Side-chain substitutions in a minibinder against a DUF2293 domain-containing protein

Target, a DUF2293 domain-containing protein from Alphaproteobacteria: MNRRETVEDQLRRLAPAIPRFDLGAVADHALASRGLQTASPDKAAWLSLVAYVRHVYTGYEDLLADGYGAEAARHFCRDQINGVLAGWGCRRTVGESEDDEQNAGQRP

Starting binder, 76 residues: QPLLSPEEEEELRRIALALVERGADRPEIMEYARDIGESLPPRPGESERERRRRIIRVLKIFYRVWYREQRRRAAQ

Backbone model:
């Protein structure tokens, strides 16, 4: 299996009800992000899913435009992200501790 | 070079606002946005990745209209 197919399989396991469009878009991010290209496929799938939801399905970009720092904006959007993930059947959540270790460390 | 023309963006905002005014919730408006985005005519030579970026722009327009309307209603 190529890397895209492996990432998409991981995404379907993480979020069984993810719409087909969103699945493809998350995989694009996972394959294009320089910080994710060397990560394991399961880590790339998770981090790209969270980043995608943050940028598309929350007010995150509006908060940045209003002058919030990136850490604060990620914190304020955490519940919105988890709500979307839950609606897609994802049982994993973004926690404050996990957010600090994984999202803050990935810069893009 | 823009993902959508100014005319496309204005029409999409108008459609999104009409849906919100009729009571669409967030899942409904985002599903509608995906459907509209997937109905956009492809540009000549557009890759799948480029097309998804344009559809993501449609999603963001619809989400922003919904989000701003929720905030406006909450302020009243």
């Amino acid at each position: 299996m190529n890397r895209r197919e492996t990432v998409e399989d991981q995404l379907r396991r993480l979020a069984p009800a993810i719409p087909r469009f969103d699945l493809g878009a998350v995989a694009d991010h996972a394959l294009a992000s320089r910080g994710l290209q060397t990560a394991s496929p399961d880590k790339a799938a998770w981090l790209s899913l969270v980043a995608y939801v943050r940028h598309v399905y929350t007010g995150y970009e509006d908060l940045l435009a209003d002058g919030y720092g990136a850490e604060a904006a990620r914190h304020f959007c955490r519940d919105q992200i988890n709500g979307v993930l839950a609606g897609w059947g994802c049982r994993r959540t973004v926690g404050e501790s996990e957010d600090d270790e994984q999202n803050a460390g990935q810069r893009p | 070079q823009p993902l959508l023309s100014p005319e496309e963006e204005e029409e999409l905002r108008r459609i999104a606002l009409a849906l919100v005014e009729r009571g669409a919730d967030r899942p409904e408006i985002m599903e509608y946005a995906r459907d509209i985005g997937e109905s956009l005519p492809p540009r000549p030579g557009e890759s799948e990745r480029e097309r998804r970026r344009r559809i993501i722009r449609v999603l963001k327009i619809f989400y922003r209209v919904w989000y701003r309307e929720q905030r406006r209603r909450a302020a009243q």

The site is mostly helical. It offers nonpolar and aromatic surface at target Pro19, Phe21, Tyr52, Val56 and Tyr57, along with the acidic residues Asp22, Asp28, Glu61 and Asp62. The binder meets it with its second and third helices. All structures and binding effects described here are computed, and none has been measured.

Each mutant is compared with the parent, the best design up to that point. Substitutions are always in the binder.

1. Leucine 59, in helix 3, changes to valine. The leucine rests against target Phe21 and Val56. The mutant ranks far worse, and the parent stays. Valine loses Phe21 and only grazes target Val56 and Tyr57. Elsewhere, binder Arg34 leaves target Pro19, while binder Arg26 gains a hydrogen bond to the backbone of target Tyr57. The shorter side chain probably cannot fill this hydrophobic patch.

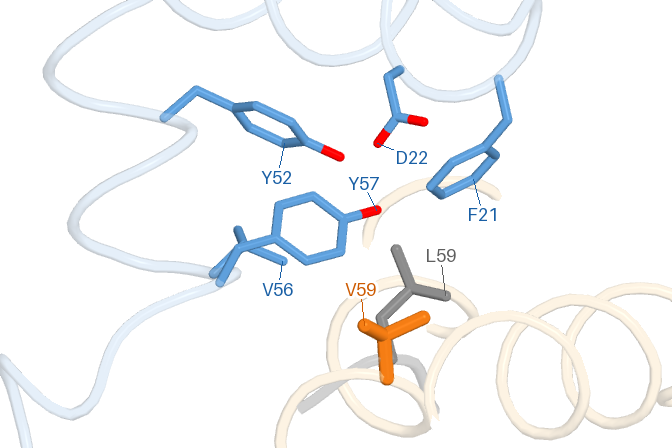
Leucine 59 to valine near target Phe21, Val56 and Tyr57, with the old side chain gray, the new one orange and target residues blue. Only one of the repeated predictions is pictured each time, with dashes for its possible hydrogen bonds; the text goes by what most predictions agree on, which may be fewer bonds.

2. Leucine 40, a loop residue with no steady target contact, becomes methionine. This is computed to be favorable, and the mutant becomes the parent. Methionine makes no steady contact either. The only new feature is that binder Lys60 sits near the like-charged target Arg107, so the contacts do not explain the gain.

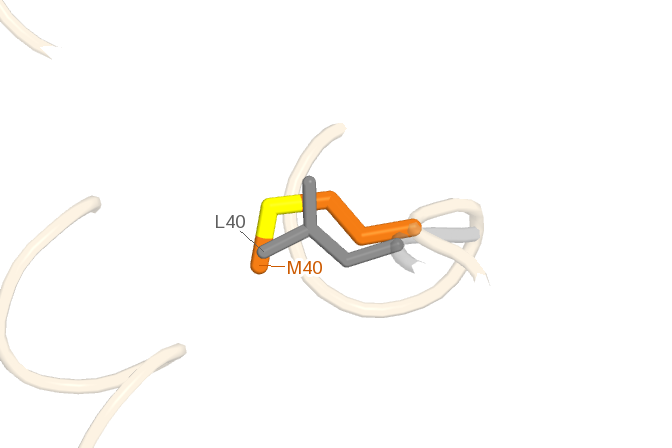
Leucine 40 to methionine, with no target residue close enough to draw.

3. Arginine 64 to tyrosine replaces a helix 3 residue that forms a salt bridge with target Asp62. The mutant ranks worse and is set aside. Tyrosine lies against Asp62 but has no charge to pair with it, which is the likely cost. Binder Lys60 is also no longer near target Arg107.

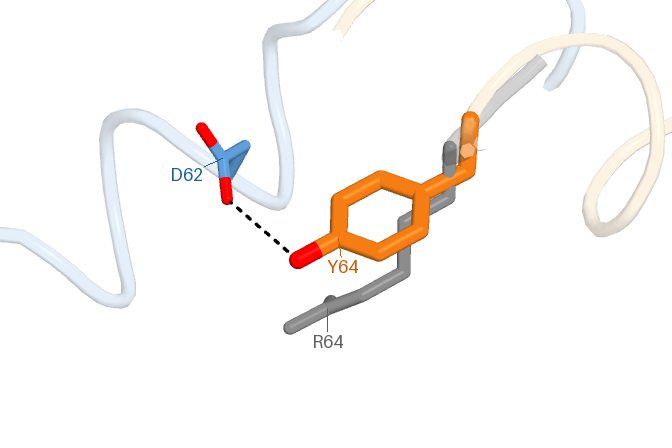
Arginine 64 to tyrosine beside target Asp62.

4. Three substitutions come together: arginine 26 to histidine, isoleucine 56 to valine and tyrosine 67 to leucine. In helix 2, Arg26 brushes target Tyr57, Gln80 and Val84. In helix 3, Ile56 packs against target Phe21, Ala25 and Tyr52, and Tyr67 against target Gly59 and Asp62. The combination ranks better, and all three carry forward. His26 lightly touches Tyr57 and Val84, the new valine keeps only Phe21, and Leu67 just reaches Gly59 and Asp62. Smaller side chains may let the helices settle more easily, but the thinner contacts offer no clear explanation, and no single substitution can take the credit.

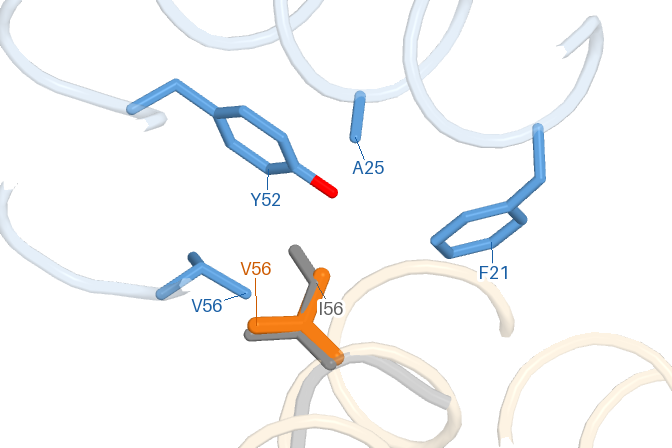
Isoleucine 56 to valine among target Phe21, Ala25, Tyr52 and Val56.

5. Glutamate 38, which grazes target Phe21 from helix 2, is shortened to aspartate. The substitution is computed to be unfavorable and is not kept. Aspartate has no steady contact with the target. Losing so faint a contact may matter less than aspartate's poorer suitability for a helix.

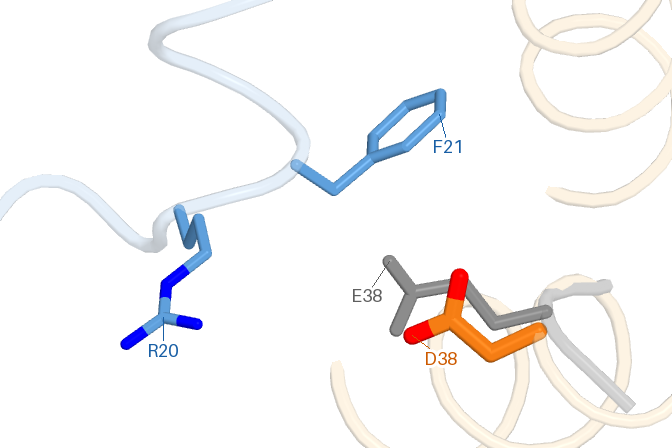
Glutamate 38 to aspartate near target Arg20 and Phe21.

6. Glutamate 38 to leucine alters the same residue at the edge of target Phe21. The ranking is about level, so the glutamate remains. Leucine packs against the ring, yet this brings no clear predicted benefit. Glutamate and leucine both favor helices more than aspartate does, which could account for both results here.

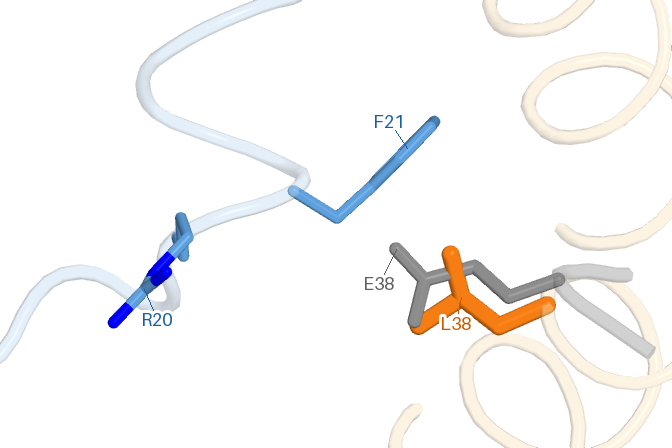
Glutamate 38 to leucine near target Arg20 and Phe21.

7. This mutant combines arginine 34 to phenylalanine, arginine 49 to glutamate and arginine 52 to tyrosine. From helix 2, Arg34 contacts target Pro19 and Phe21, pairs with Asp22 and hydrogen-bonds to Tyr57. From helix 3, Arg49 leans on target Asp28, while Arg52 forms a salt bridge with it and lies across Phe21 and Gly24, near the like-charged target Arg4. The mutant ranks far worse and is dropped. No reliable bound arrangement is predicted. Removing positive charges from an acidic surface while placing a glutamate by Asp28 is a plausible cause, though the effects cannot be separated.

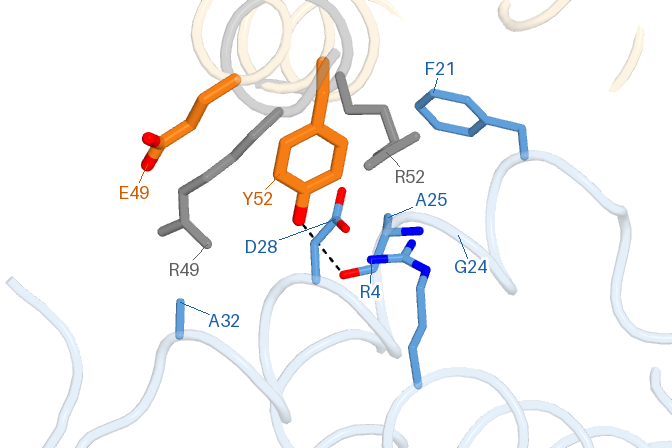
Arginine 52 to tyrosine and arginine 49 to glutamate, with target Arg4, Phe21, Gly24, Asp28 and Ala32.

8. Arginine 52, spanning target Phe21, Gly24 and Asp28, becomes lysine. The change is computed to be strongly unfavorable, and the parent stands. Lysine keeps the salt bridge, the Phe21 contact and the proximity to target Arg4, but no longer packs against Gly24 or Asp28. Charge alone seems insufficient. Glycine leaves the target helix exposed, and arginine's flat end probably covers it better than a slender lysine.

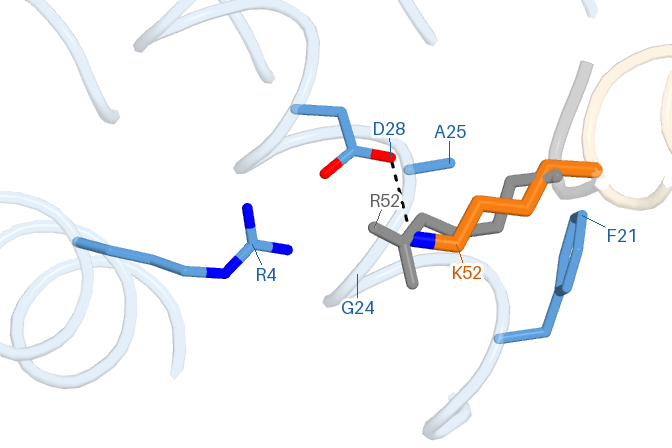
Arginine 52 to lysine near target Arg4, Phe21, Gly24 and Asp28.

9. Arginine 52 to leucine puts a nonpolar residue in place of the same partner of target Asp28. It ranks far worse, so arginine stays. Leucine touches target Phe21, Ala25 and Asp28 but loses the salt bridge, and binder Leu59 loses a contact it has with target Tyr57 in the parent. Like lysine, leucine misses Gly24, suggesting that coverage of this spot matters.

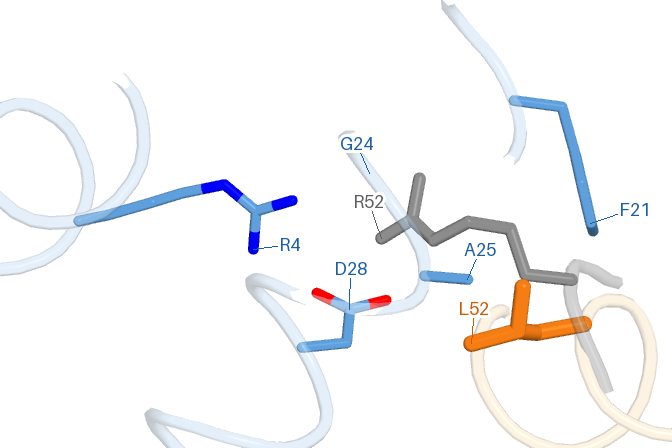
Arginine 52 to leucine near target Phe21, Gly24, Ala25 and Asp28.

10. Arginine 64, paired with target Asp62, changes to isoleucine. The result is computed to be highly unfavorable and is discarded. Isoleucine hardly reaches the aspartate. It gives up the salt bridge without the packing that tyrosine provides, which may explain the larger penalty.

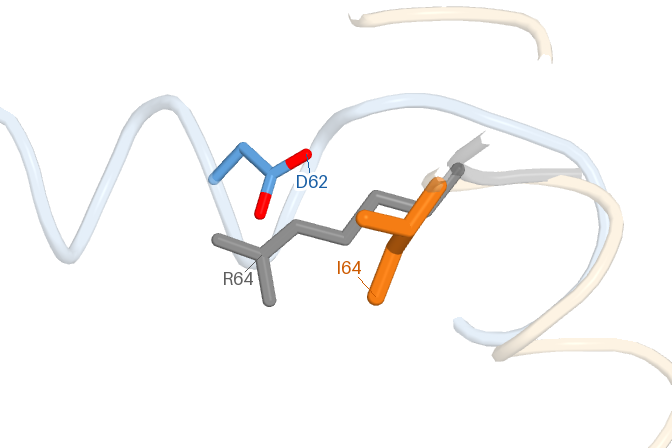
Arginine 64 to isoleucine beside target Asp62.

11. Methionine 40 to phenylalanine accompanies valine 56 to aspartate and lysine 60 to leucine. Met40 has no steady target contact, binder Val56 rests on target Phe21, and Lys60 lies against target Val56 while forming a salt bridge with Glu61. The mutant ranks far worse, and none of these is retained. The complex cannot be modelled with confidence. A carboxylate against Phe21 and the loss of the charge facing Glu61 are both likely liabilities, but neither is tested alone.

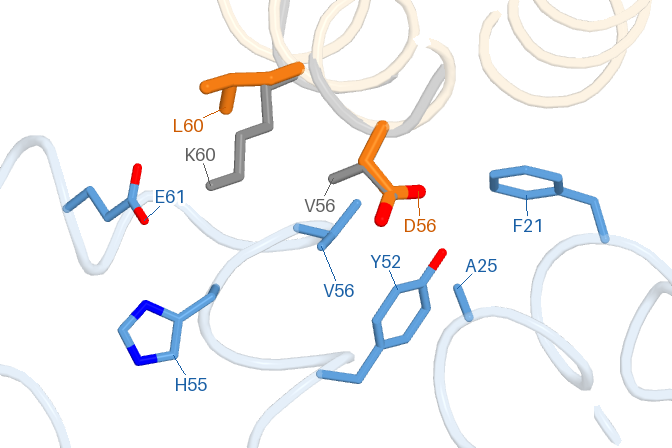
Lysine 60 to leucine and valine 56 to aspartate, laid onto the parent's pose near target Phe21, Val56 and Glu61.

12. Tyrosine 63, in helix 3, becomes asparagine. The tyrosine covers target Tyr57, Thr58 and Gly59 and hydrogen-bonds to the Gly59 backbone. The substitution is computed to be favorable, making this the new parent. Asparagine hydrogen-bonds to the backbone of target Val56 and Thr58 and still packs against Tyr57, although binder Leu59 loses its contact with that ring. A compact amide seems well suited to the backbone groups available where the target helix gives way to a loop.

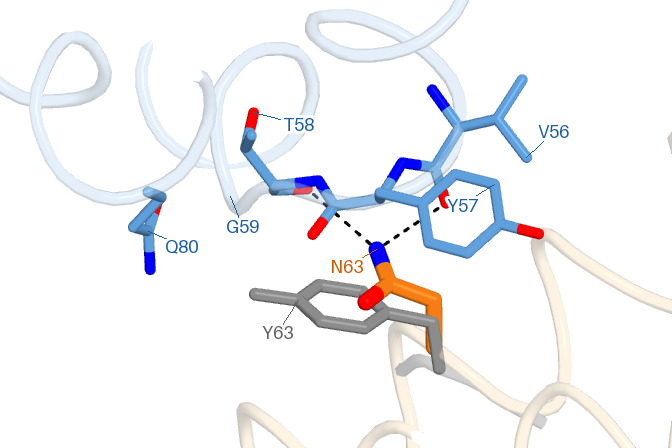
Tyrosine 63 to asparagine near target Val56, Tyr57, Thr58 and Gly59.

13. Arginine 64 to lysine revisits the salt bridge with target Asp62. The ranking is essentially unchanged, and arginine is kept. Lysine forms the same bridge. Taken with the tyrosine and isoleucine results, this suggests that the position needs a positive charge on a long side chain.

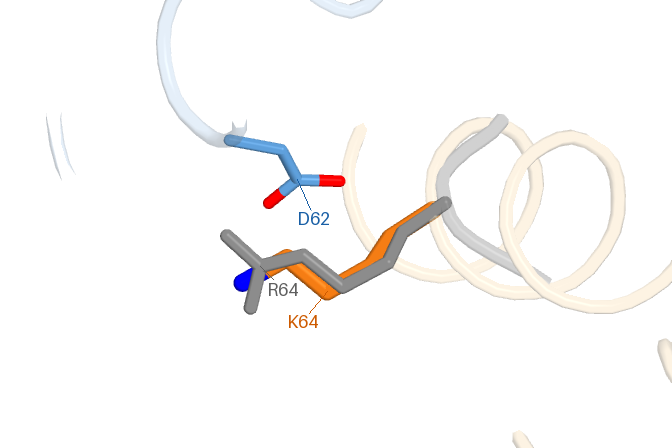
Arginine 64 to lysine beside target Asp62.

14. Arginine 52 to tyrosine is now made alone, replacing the residue that covers target Phe21 and Gly24 and pairs with Asp28. The mutant ranks about even with the parent, which stays. Tyrosine packs against Phe21, Gly24, Ala25 and Asp28, and hydrogen-bonds to target Arg4. Binder Arg49 takes over the salt bridge to Asp28 and also contacts target Ala32. The flat ring appears to provide the coverage that lysine and leucine lack. In mutant 7, glutamate at position 49 could not have supplied that replacement bridge.

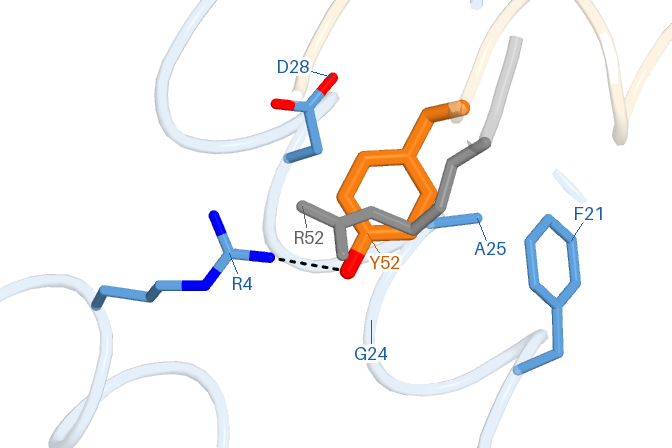
Arginine 52 to tyrosine near target Arg4, Phe21, Gly24, Ala25 and Asp28.

15. Arginine 68, in helix 3, only brushes target Asp62 and is changed to glutamine. The computed effect is neutral, and the substitution is not adopted. Glutamine makes no steady target contact. With binder Arg64 already paired to Asp62, this more distant charge probably adds little.

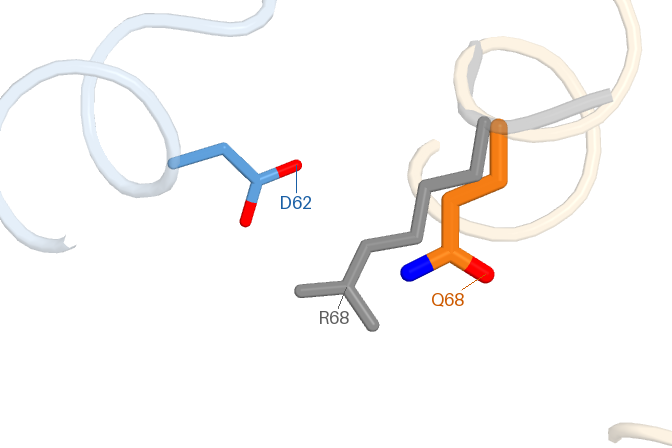
Arginine 68 to glutamine near target Asp62.

16. Arginine 57 to alanine trims a helix 3 residue that has no steady target contact. The two designs rank about the same, so the parent continues. Alanine also stays clear of the target, and it suits a helix, which likely explains the tolerance.

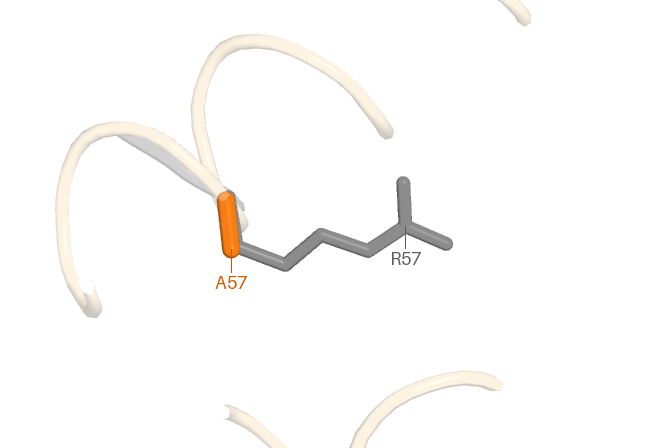
Arginine 57 to alanine, with no target residue close enough to draw.

17. Arginine 34 to tyrosine comes with arginine 49 to leucine and lysine 60 to methionine. Arg34 engages target Pro19, Phe21, Asp22 and Tyr57, Arg49 touches target Asp28, and Lys60 contacts target Val56 and Glu61. The mutant ranks far worse and is not carried forward. Tyr34 packs against Phe21 and Asp22 and hydrogen-bonds to Asp22 and Tyr57, but loses Pro19. Leu49 still touches Asp28 and Met60 still touches target Val56, while binder His26 loses its packing against Tyr57. The salt bridges to Asp22 and Glu61 are gone, so lost charge pairing is a likely cause, though no one substitution can be blamed.

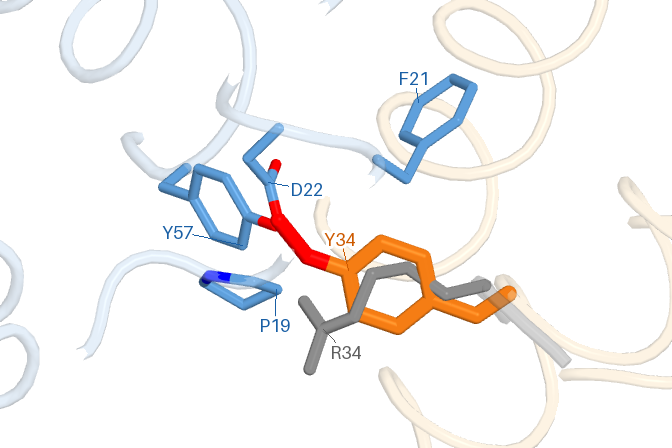
Arginine 34 to tyrosine near target Pro19, Phe21, Asp22 and Tyr57.

The best design is mutant 12, which ranks far better than the start and has a confidently predicted interface. It carries arginine 26 to histidine, leucine 40 to methionine, isoleucine 56 to valine, tyrosine 63 to asparagine and tyrosine 67 to leucine.

Final binder: QPLLSPEEEEELRRIALALVERGADHPEIMEYARDIGESMPPRPGESERERRRRIVRVLKIFNRVWLREQRRRAAQ

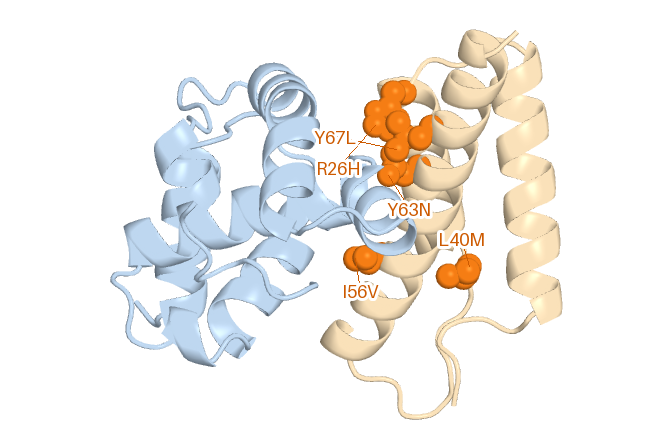
The final complex, with the target pale blue, the binder pale orange and side chains that differ from the start as orange spheres.

The predictions favor a nonpolar center flanked by positive charges. Binder Ile55, Val56 and Leu59 gather around target Phe21, with leucine preferred to the shorter valine at 59. Binder His26 and Met30 rest on target Tyr57, and Leu67 on target Thr58. At binder position 63, asparagine that hydrogen-bonds to the target backbone is favored over tyrosine.

Position 52 appears to need a broad, flat side chain over target Gly24: arginine, or tyrosine with binder Arg49 available to pair with target Asp28. Position 64 favors arginine or lysine facing target Asp62, which binder Arg71 also engages. Binder Arg34 and Lys60 pair with target Asp22 and Glu61 and look worth keeping, although they are changed only in combinations. Positions 57 and 68 appear tolerant.

The predictions argue against lysine or leucine at 52, uncharged residues at 64, aspartate at 38 and removing several interface charges at once. Acidic residues at 49 and 56 are also suspect, on the weaker evidence of combined substitutions.